# Tuning an antibody against a Sphingomonas DUF2635 protein

How does an antibody grip a surface that mixes proline-rich loops with charged side chains? Prolines offer nonpolar rings to lean against but have no backbone NH to donate, while charged groups must be paired or left in water. Our target, a DUF2635 domain-containing protein from Sphingomonas, poses both problems. All structures and outcomes here are model predictions, not experimental results.

Target sequence: MSDRRFIKPAPGLSVHDPETGRPLVPQGRGVAWNSWWQRRWNDRDVIATTEAEIAAAEKAAEKAAAKAATKPAEGSTEQ

Starting antibody Fv: VH: EVQLQQSGAELVKPGASVKLSCTASGFSITELIVHWVKQRPEKGLEWIGRIIIRKGDIKYDPKFQDKATITADTSSNTAYLQLSSLTSEDTAVYYCAGLDFYYTAYWGQGTTLTVSS VL: DIQMTQSPASLSASVGETVTITCRASGNIYGYLAWYQQKQGKSPQLLVYNAFNLADGVPSRFSGSGSGTQYSLKINSLQPEDFGSYYCQHALYIPHTFGGGTKLEIK

Folding the sequences together gives this model.
Amino acid sequence: MSDRRFIKPAPGLSVHDPETGRPLVPQGRGVAWNSWWQRRWNDRDVIATTEAEIAAAEKAAEKAAAKAATKPAEGSTEQ
Amino acid sequence: EVQLQQSGAELVKPGASVKLSCTASGFSITELIVHWVKQRPEKGLEWIGRIIIRKGDIKYDPKFQDKATITADTSSNTAYLQLSSLTSEDTAVYYCAGLDFYYTAYWGQGTTLTVSS
Amino acid sequence: DIQMTQSPASLSASVGETVTITCRASGNIYGYLAWYQQKQGKSPQLLVYNAFNLADGVPSRFSGSGSGTQYSLKINSLQPEDFGSYYCQHALYIPHTFGGGTKLEIK
Repeated sequence: MSDRRFIKPAPGLSVHDPETGRPLVPQGRGVAWNSWWQRRWNDRDVIATTEAEIAAAEKAAEKAAAKAATKPAEGSTEQ
Repeated sequence: EVQLQQSGAELVKPGASVKLSCTASGFSITELIVHWVKQRPEKGLEWIGRIIIRKGDIKYDPKFQDKATITADTSSNTAYLQLSSLTSEDTAVYYCAGLDFYYTAYWGQGTTLTVSS
Repeated sequence: DIQMTQSPASLSASVGETVTITCRASGNIYGYLAWYQQKQGKSPQLLVYNAFNLADGVPSRFSGSGSGTQYSLKINSLQPEDFGSYYCQHALYIPHTFGGGTKLEIK
């Protein structure tokens, strides 16, 4: 379990993630490399990224989500 | 410079078919995913379908499955949208759009289709 | 099929104001959301991809946010060139449906 690679969907594509049963997130993640991911790579469905780029993207998404949460988007059940 | 150039305006009669084109310049369309989008004046944007040209993988919105046929010819660097059995509901501007590996989006200028008796 | 509910349908604002446009997806789209701007008589232009990433050349006064089913586009300090129509689109499942659009007009 030592072959870990950092990948994300190629632009304009979405990819099933068999480990989570959900779509691979757009910023990507680290995966244990196997034949399933090798096939996605060979088909150019995924491209390489880095742990640092993923962490930066998740930090930016958390910051954006925190900003949105200060607005009454969900709590507004009245007119 | 990458550009998508669409074919000119069309005036056609109900019941006819039309084939709209979208030609890439500046690089090969085999590196794009080409989408087709319909716009009527008061209806906004509607996604018709897309082709992943390097794979020959074509997908449609089910609403357009029997109306639209998406093809490509890599030797002419051109994607096509054919619309069949035209009615007044097909009167619209049709856009092609491409996305590259750097998230750069390229839009054609649009083709106006008018279906009129 | 994922339906995209965009609001408001129209919005009047003055230069210098800040506006927010929202899109709700009928199911989780996991951040696979794009925002487009379309000026009158022109082709759409990509503003934001993957929910919060600005396309090249897009001013930093634009920002995208959200997750799951709720997404927003914020435009700080409106400029004259920002007036036009805005659309969201999810890009996860087929079909890649658009929101109904928001027409942003000068007050």

Residues are numbered sequentially along each chain. Initially, the heavy-chain loops meet target P11–L13 and D43–D45, while the light-chain loops meet target S14, the R22–P26 stretch and a helix around A60. Each variant is compared with the template, the best design so far.

## 1. Heavy-chain L99N and Y103I

The predicted effect of L99N with Y103I is weaker binding. Both original side chains rest against target P11, and neither replacement keeps a steady contact. The pose shifts, and heavy-chain I33 leaves target G12. Losing the nonpolar cover over the proline is a plausible cause.

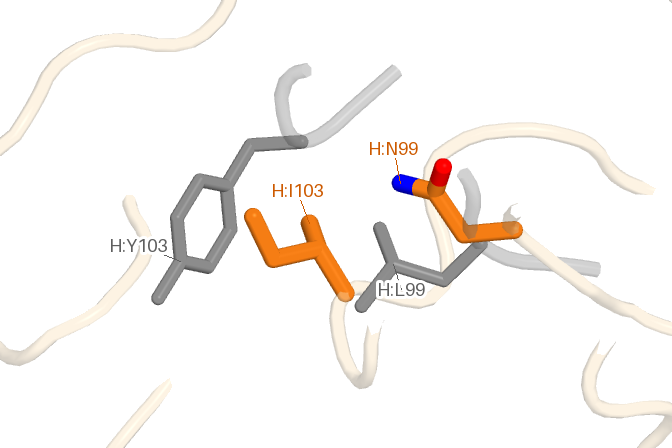
Heavy-chain L99N and Y103I, with the old binder overlaid on the new pose and no target residue near enough to draw; close-ups show old side chains in gray, new ones in orange and target residues in blue. Dashes in these pictures mark polar contacts in a single prediction; the text goes by what most predictions agree on, which may be fewer bonds.

## 2. Heavy-chain F101Y and light-chain Y32R

Evaluating F101Y with Y32R gives a predicted loss, with no reliable pose. In the template, F101 only grazes the target, whereas Y32 lies against target S14 and P26 and hydrogen-bonds to the L24 backbone. A flexible, charged arginine may be a poor substitute for that ring, though F101Y could also contribute.

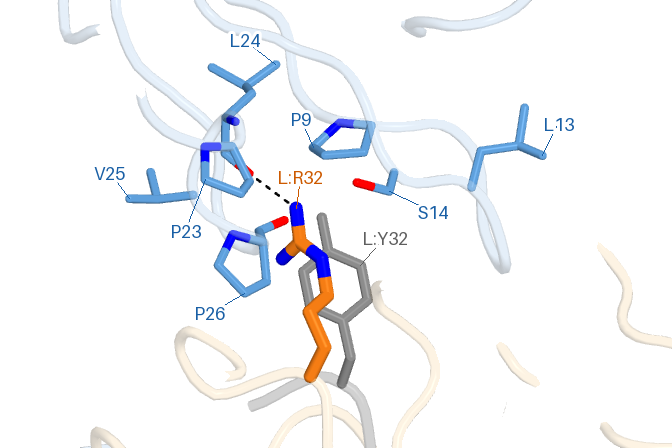
Light-chain Y32R with target residues including S14, L24 and P26.

## 3. Heavy-chain R54W and Y102S, light-chain Y30V

With R54W, Y102S and Y30V, predicted affinity is higher than the template's. R54 hydrogen-bonds to the backbone of target D43 and R44, but also puts its positive charge beside R44. Tryptophan keeps the packing against R44 without the repulsion, which may outweigh losing those bonds and the salt bridge from heavy-chain E31 to R44.

V30 contacts target V25 instead of R22 and P23, and S102 brushes target P11 where tyrosine had no steady contact. The gain belongs to all three changes together, and this variant becomes the template.

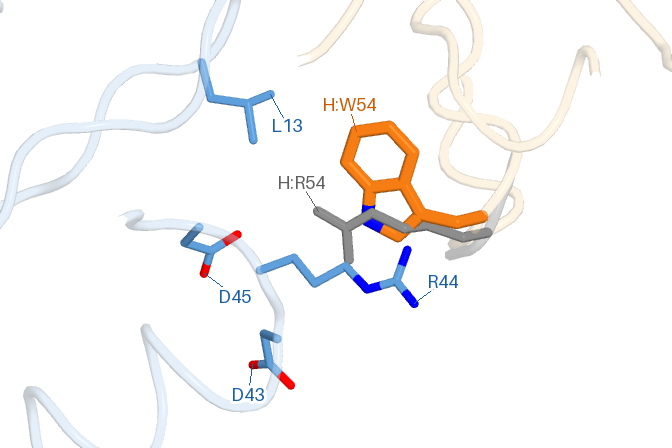
Heavy-chain R54W with target L13, D43, R44 and D45.

## 4. Light-chain G31L and I94P

For the G31L and I94P variant, modelled binding is stronger than the template's. Glycine hardly reaches target P26, while leucine packs against it, a natural pairing of nonpolar surfaces. Light-chain V30 also picks up target P23. Position 94 has no steady contact either way, although proline might stiffen its loop. Both changes are carried forward.

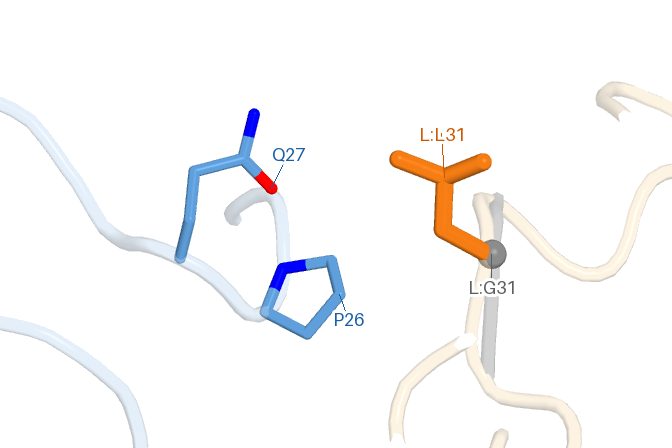
Light-chain G31L beside target P26 and Q27.

## 5. Heavy-chain F101S and light-chain V30Y

For F101S with V30Y, predicted binding holds steady. Serine gives up phenylalanine's contact with target A10 and only skims P11 and I47. Tyrosine at position 30 trades target V25 for R22 while keeping P23. Either both positions are tolerant or the effects cancel. The template stays.

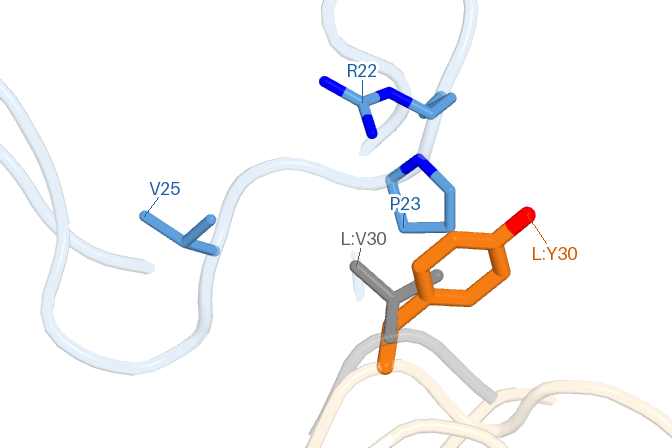
Light-chain V30Y with target R22, P23 and V25.

## 6. Heavy-chain L99G and Y103H

Following L99G and Y103H, the modelled complex is far less stable. Both positions lose hold of target P11, and heavy-chain K55 stops packing against target D43. Glycine has no side chain, and histidine is smaller and more polar than tyrosine. As in variant 1, uncovering P11 appears costly.

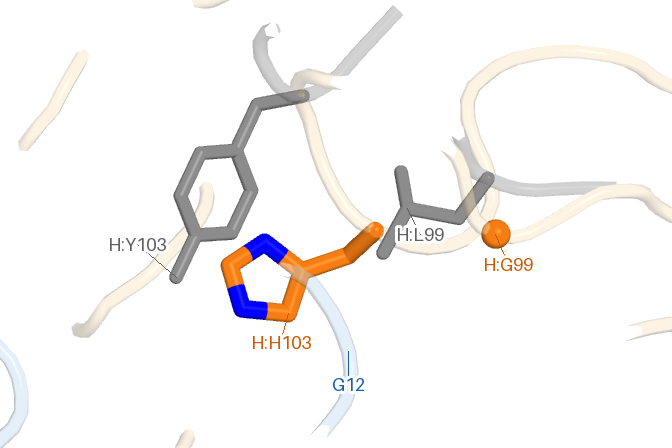
Heavy-chain L99G and Y103H near target G12, with the old binder overlaid on the new pose.

## 7. Heavy-chain I33T, F101W and Y103T

I33T, F101W and Y103T together are expected to weaken binding greatly, and no trustworthy pose emerges. In the template, these positions cover target G12 and L13, A10, and P11, respectively. The threonines reduce nonpolar surface and tryptophan adds bulk, all along one short loop, but we cannot tell which matters most.

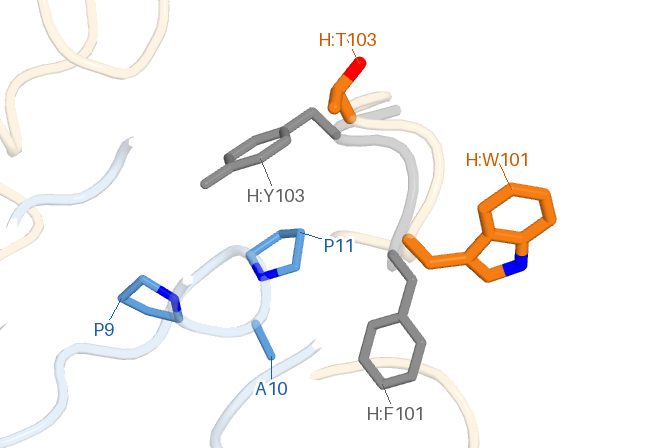
Heavy-chain F101W and Y103T, overlaid on the template's pose, with target P9, A10 and P11.

## 8. Heavy-chain D57E and T104N

D57E with T104N yields a predicted gain. Neither position touches the target steadily before or after, so direct contacts do not explain it.

Elsewhere, heavy-chain F101 gains packing against target R44, and light-chain T20 and G66 form backbone-to-backbone hydrogen bonds with target S76 and A64, respectively. Light-chain V30 lets go of target P23. The effect may be indirect, and this variant becomes the template.

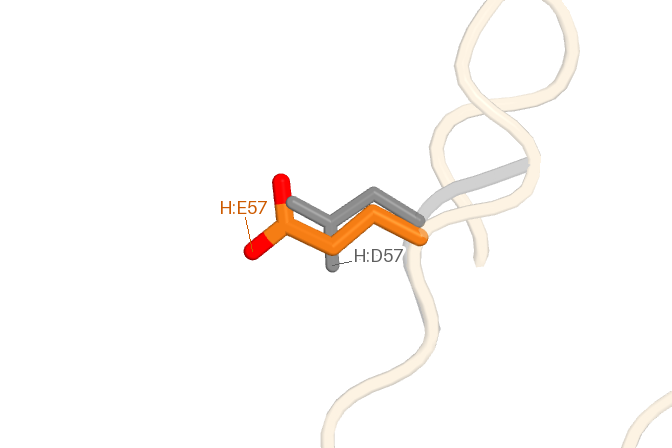
Heavy-chain D57E, with no target residue close enough to draw.

## 9. Heavy-chain F101S, light-chain V30Y and H96L

With F101S, V30Y and H96L, predicted affinity is similar to the template's. Serine gives up packing against target A10, R44 and I47, Y30 exchanges target V25 for R22 and P23, and L96 loses histidine's faint touch on target G12.

The pose shifts: heavy-chain R50 hydrogen-bonds to the target G12 backbone, while light-chain P8 and T18 release G75 and E78 in the target's tail. These exchanges may balance out, and the template stays.

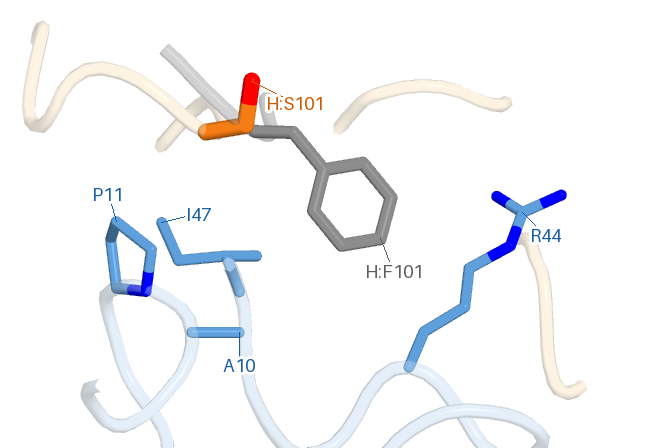
Heavy-chain F101S with target A10, P11, R44 and I47.

## 10. Heavy-chain Y103N and light-chain Y93K

The Y103N and Y93K variant is computed to bind more weakly than the template. Asparagine still meets target P11, but a small amide probably covers it less well than an aromatic ring. K93 loses tyrosine's marginal contacts with target S14 and P23. The pose shifts, light-chain V30 regains target P23, and the same tail contacts disappear as in variant 9.

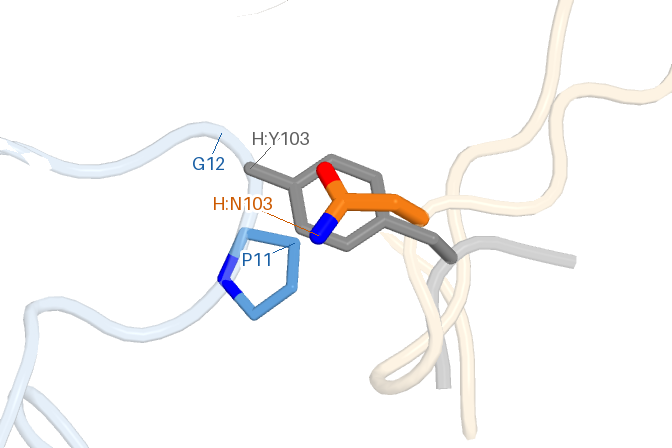
Heavy-chain Y103N beside target P11 and G12.

## 11. Heavy-chain W54Y and light-chain N50G

For W54Y with N50G, predicted binding is much lower. Y54 keeps the packing against target R44 and adds a hydrogen bond to its backbone. G50, however, barely reaches target P26, which asparagine packed against. The pose shifts and the tail contacts rearrange. Lost support for P26 is a plausible cause, though the changes are not separated. An extra hydrogen bond does not guarantee a better design.

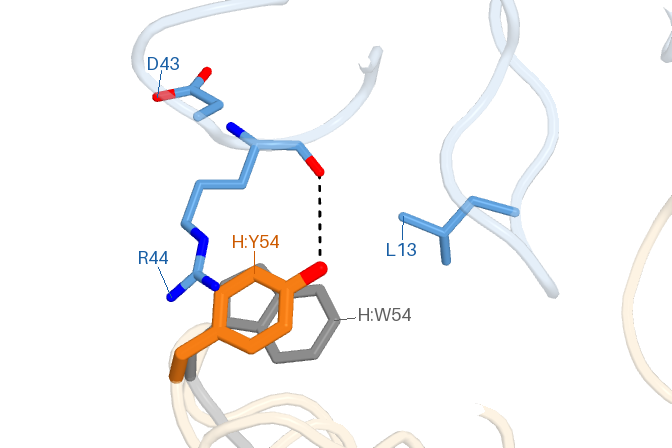
Heavy-chain W54Y with target L13, D43 and R44.

## 12. Heavy-chain I52Y and Y103R, light-chain Y32K

Following I52Y, Y103R and Y32K, the complex is predicted to be far less stable, and its pose is uncertain. Positive charges replace the rings that meet target P11 and P26, and lysine may not preserve Y32's hydrogen bond to target L24. A bulkier tyrosine also replaces the isoleucine against target L13. Any of these could disrupt the fit.

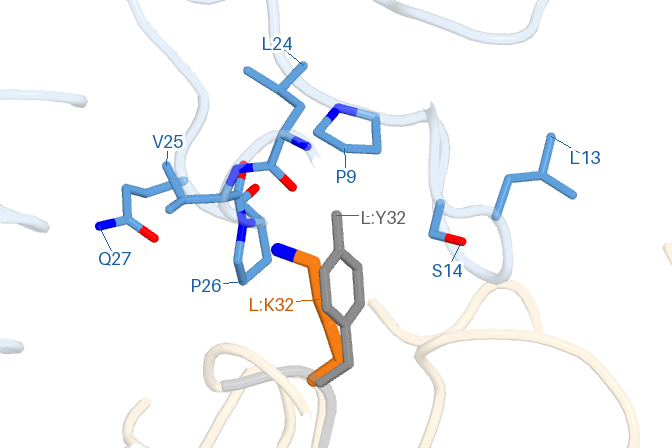
Light-chain Y32K, overlaid on the template's pose, with target residues including S14, L24 and P26.

## 13. Light-chain V30T and L92F

The predicted effect of V30T with L92F is much weaker binding. Threonine resembles valine in shape but is more polar, and it loosens the contact with target V25. F92 retains leucine's backbone hydrogen bond to target S14 and its packing against P23. Light-chain Y93 gains target P23, while heavy-chain K55 loses packing against target D43. Added polarity or crowding may contribute, but these modest differences do not explain so large a drop.

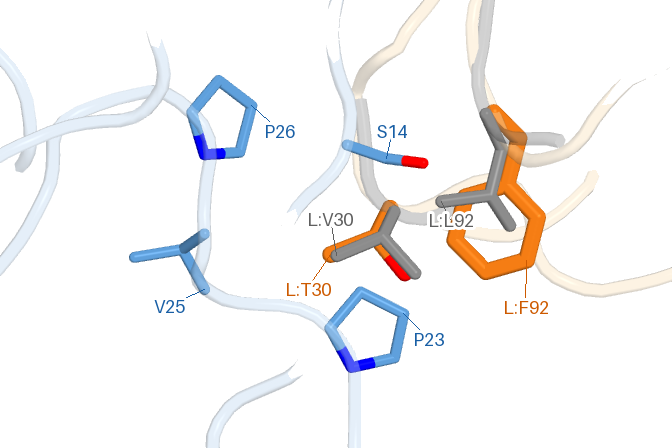
Light-chain L92F and V30T with target S14, P23, V25 and P26.

## 14. Light-chain N50L and Y93M

N50L with Y93M comes out neutral in the prediction. Leucine packs against target P26 as asparagine does, suggesting that position 50 needs some bulk more than it needs an amide. M93 drops tyrosine's faint contacts with target S14 and P23. Heavy-chain Y103 gains a hydrogen bond to the target G12 backbone, while K55 again loses packing against target D43. The template stays.

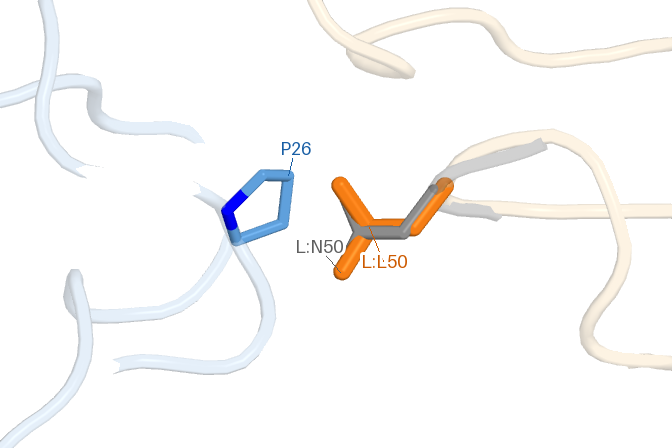
Light-chain N50L beside target P26.

## 15. Heavy-chain W54F and F101I

With W54F and F101I, predicted affinity is close to the template's. F54 still lies against target R44, so a smaller aromatic ring seems adequate. I101 keeps target I47 and swaps A10 and R44 for P11. Contacts elsewhere reshuffle, including the loss of heavy-chain I52's packing against target L13. The template stays.

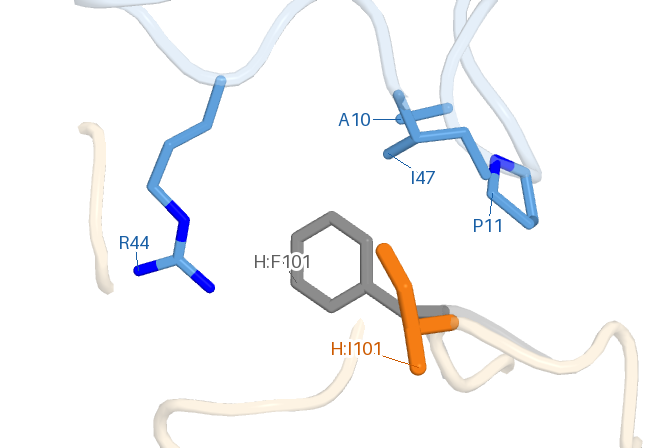
Heavy-chain F101I with target A10, P11, R44 and I47.

## 16. Heavy-chain F101L, light-chain L31P and N50G

The F101L, L31P and N50G variant is modelled as binding far more weakly than the template, with no dependable pose. In the template, F101 meets target A10, R44 and I47, while L31 and N50 both support target P26. Since variants with serine or isoleucine at 101 hold steady, suspicion falls on the light-chain pair: proline constrains the backbone, and glycine removes a side chain.

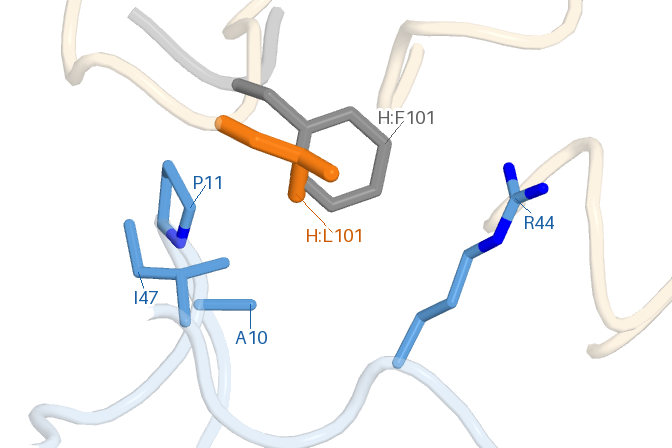
Heavy-chain F101L with target A10, P11, R44 and I47.

## What this target wants from a binder

The best design is variant 8, which carries heavy-chain R54W, D57E, Y102S and T104N with light-chain Y30V, G31L and I94P. Its predicted binding is far better than the starting antibody's, with moderate confidence in the interface.

Final sequence: VH: EVQLQQSGAELVKPGASVKLSCTASGFSITELIVHWVKQRPEKGLEWIGRIIIWKGEIKYDPKFQDKATITADTSSNTAYLQLSSLTSEDTAVYYCAGLDFSYNAYWGQGTTLTVSS VL: DIQMTQSPASLSASVGETVTITCRASGNIVLYLAWYQQKQGKSPQLLVYNAFNLADGVPSRFSGSGSGTQYSLKINSLQPEDFGSYYCQHALYPPHTFGGGTKLEIK

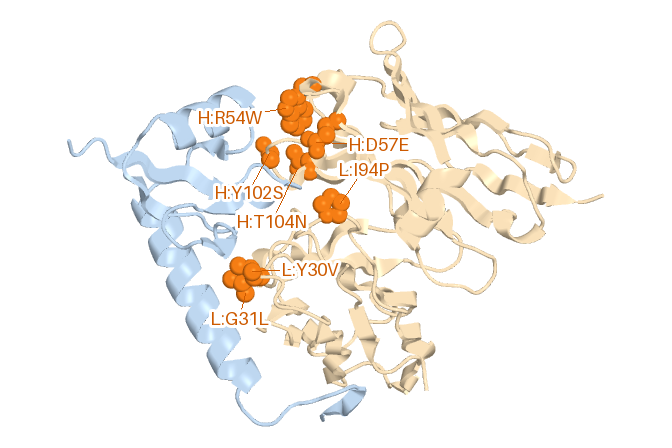
The final complex, with the target in pale blue, the binder in pale orange and side chains that differ from the start as orange spheres.

Because the changes come in groups, the preferences at single positions are inferences. The predictions favor covering two target prolines. At P11, that means keeping heavy-chain L99 and Y103, with nonpolar I33 and I52 against neighboring L13. At P26, it means light-chain Y32, with its hydrogen bond to target L24, leucine at 31, and asparagine or leucine at 50.

At the charged patch, the predictions favor tryptophan or phenylalanine at heavy-chain 54 against target R44, with K55 forming a salt bridge to target D45. Along target P23–V25, they favor light-chain L92 and either valine or tyrosine at 30. Heavy-chain 101 appears more forgiving, and the light-chain framework's contacts with the target's tail vary too much to rely on.

The predictions argue against small or polar replacements for heavy-chain L99 and Y103, positive charge at light-chain 32, glycine at light-chain 50, and the pairing of light-chain T30 with F92.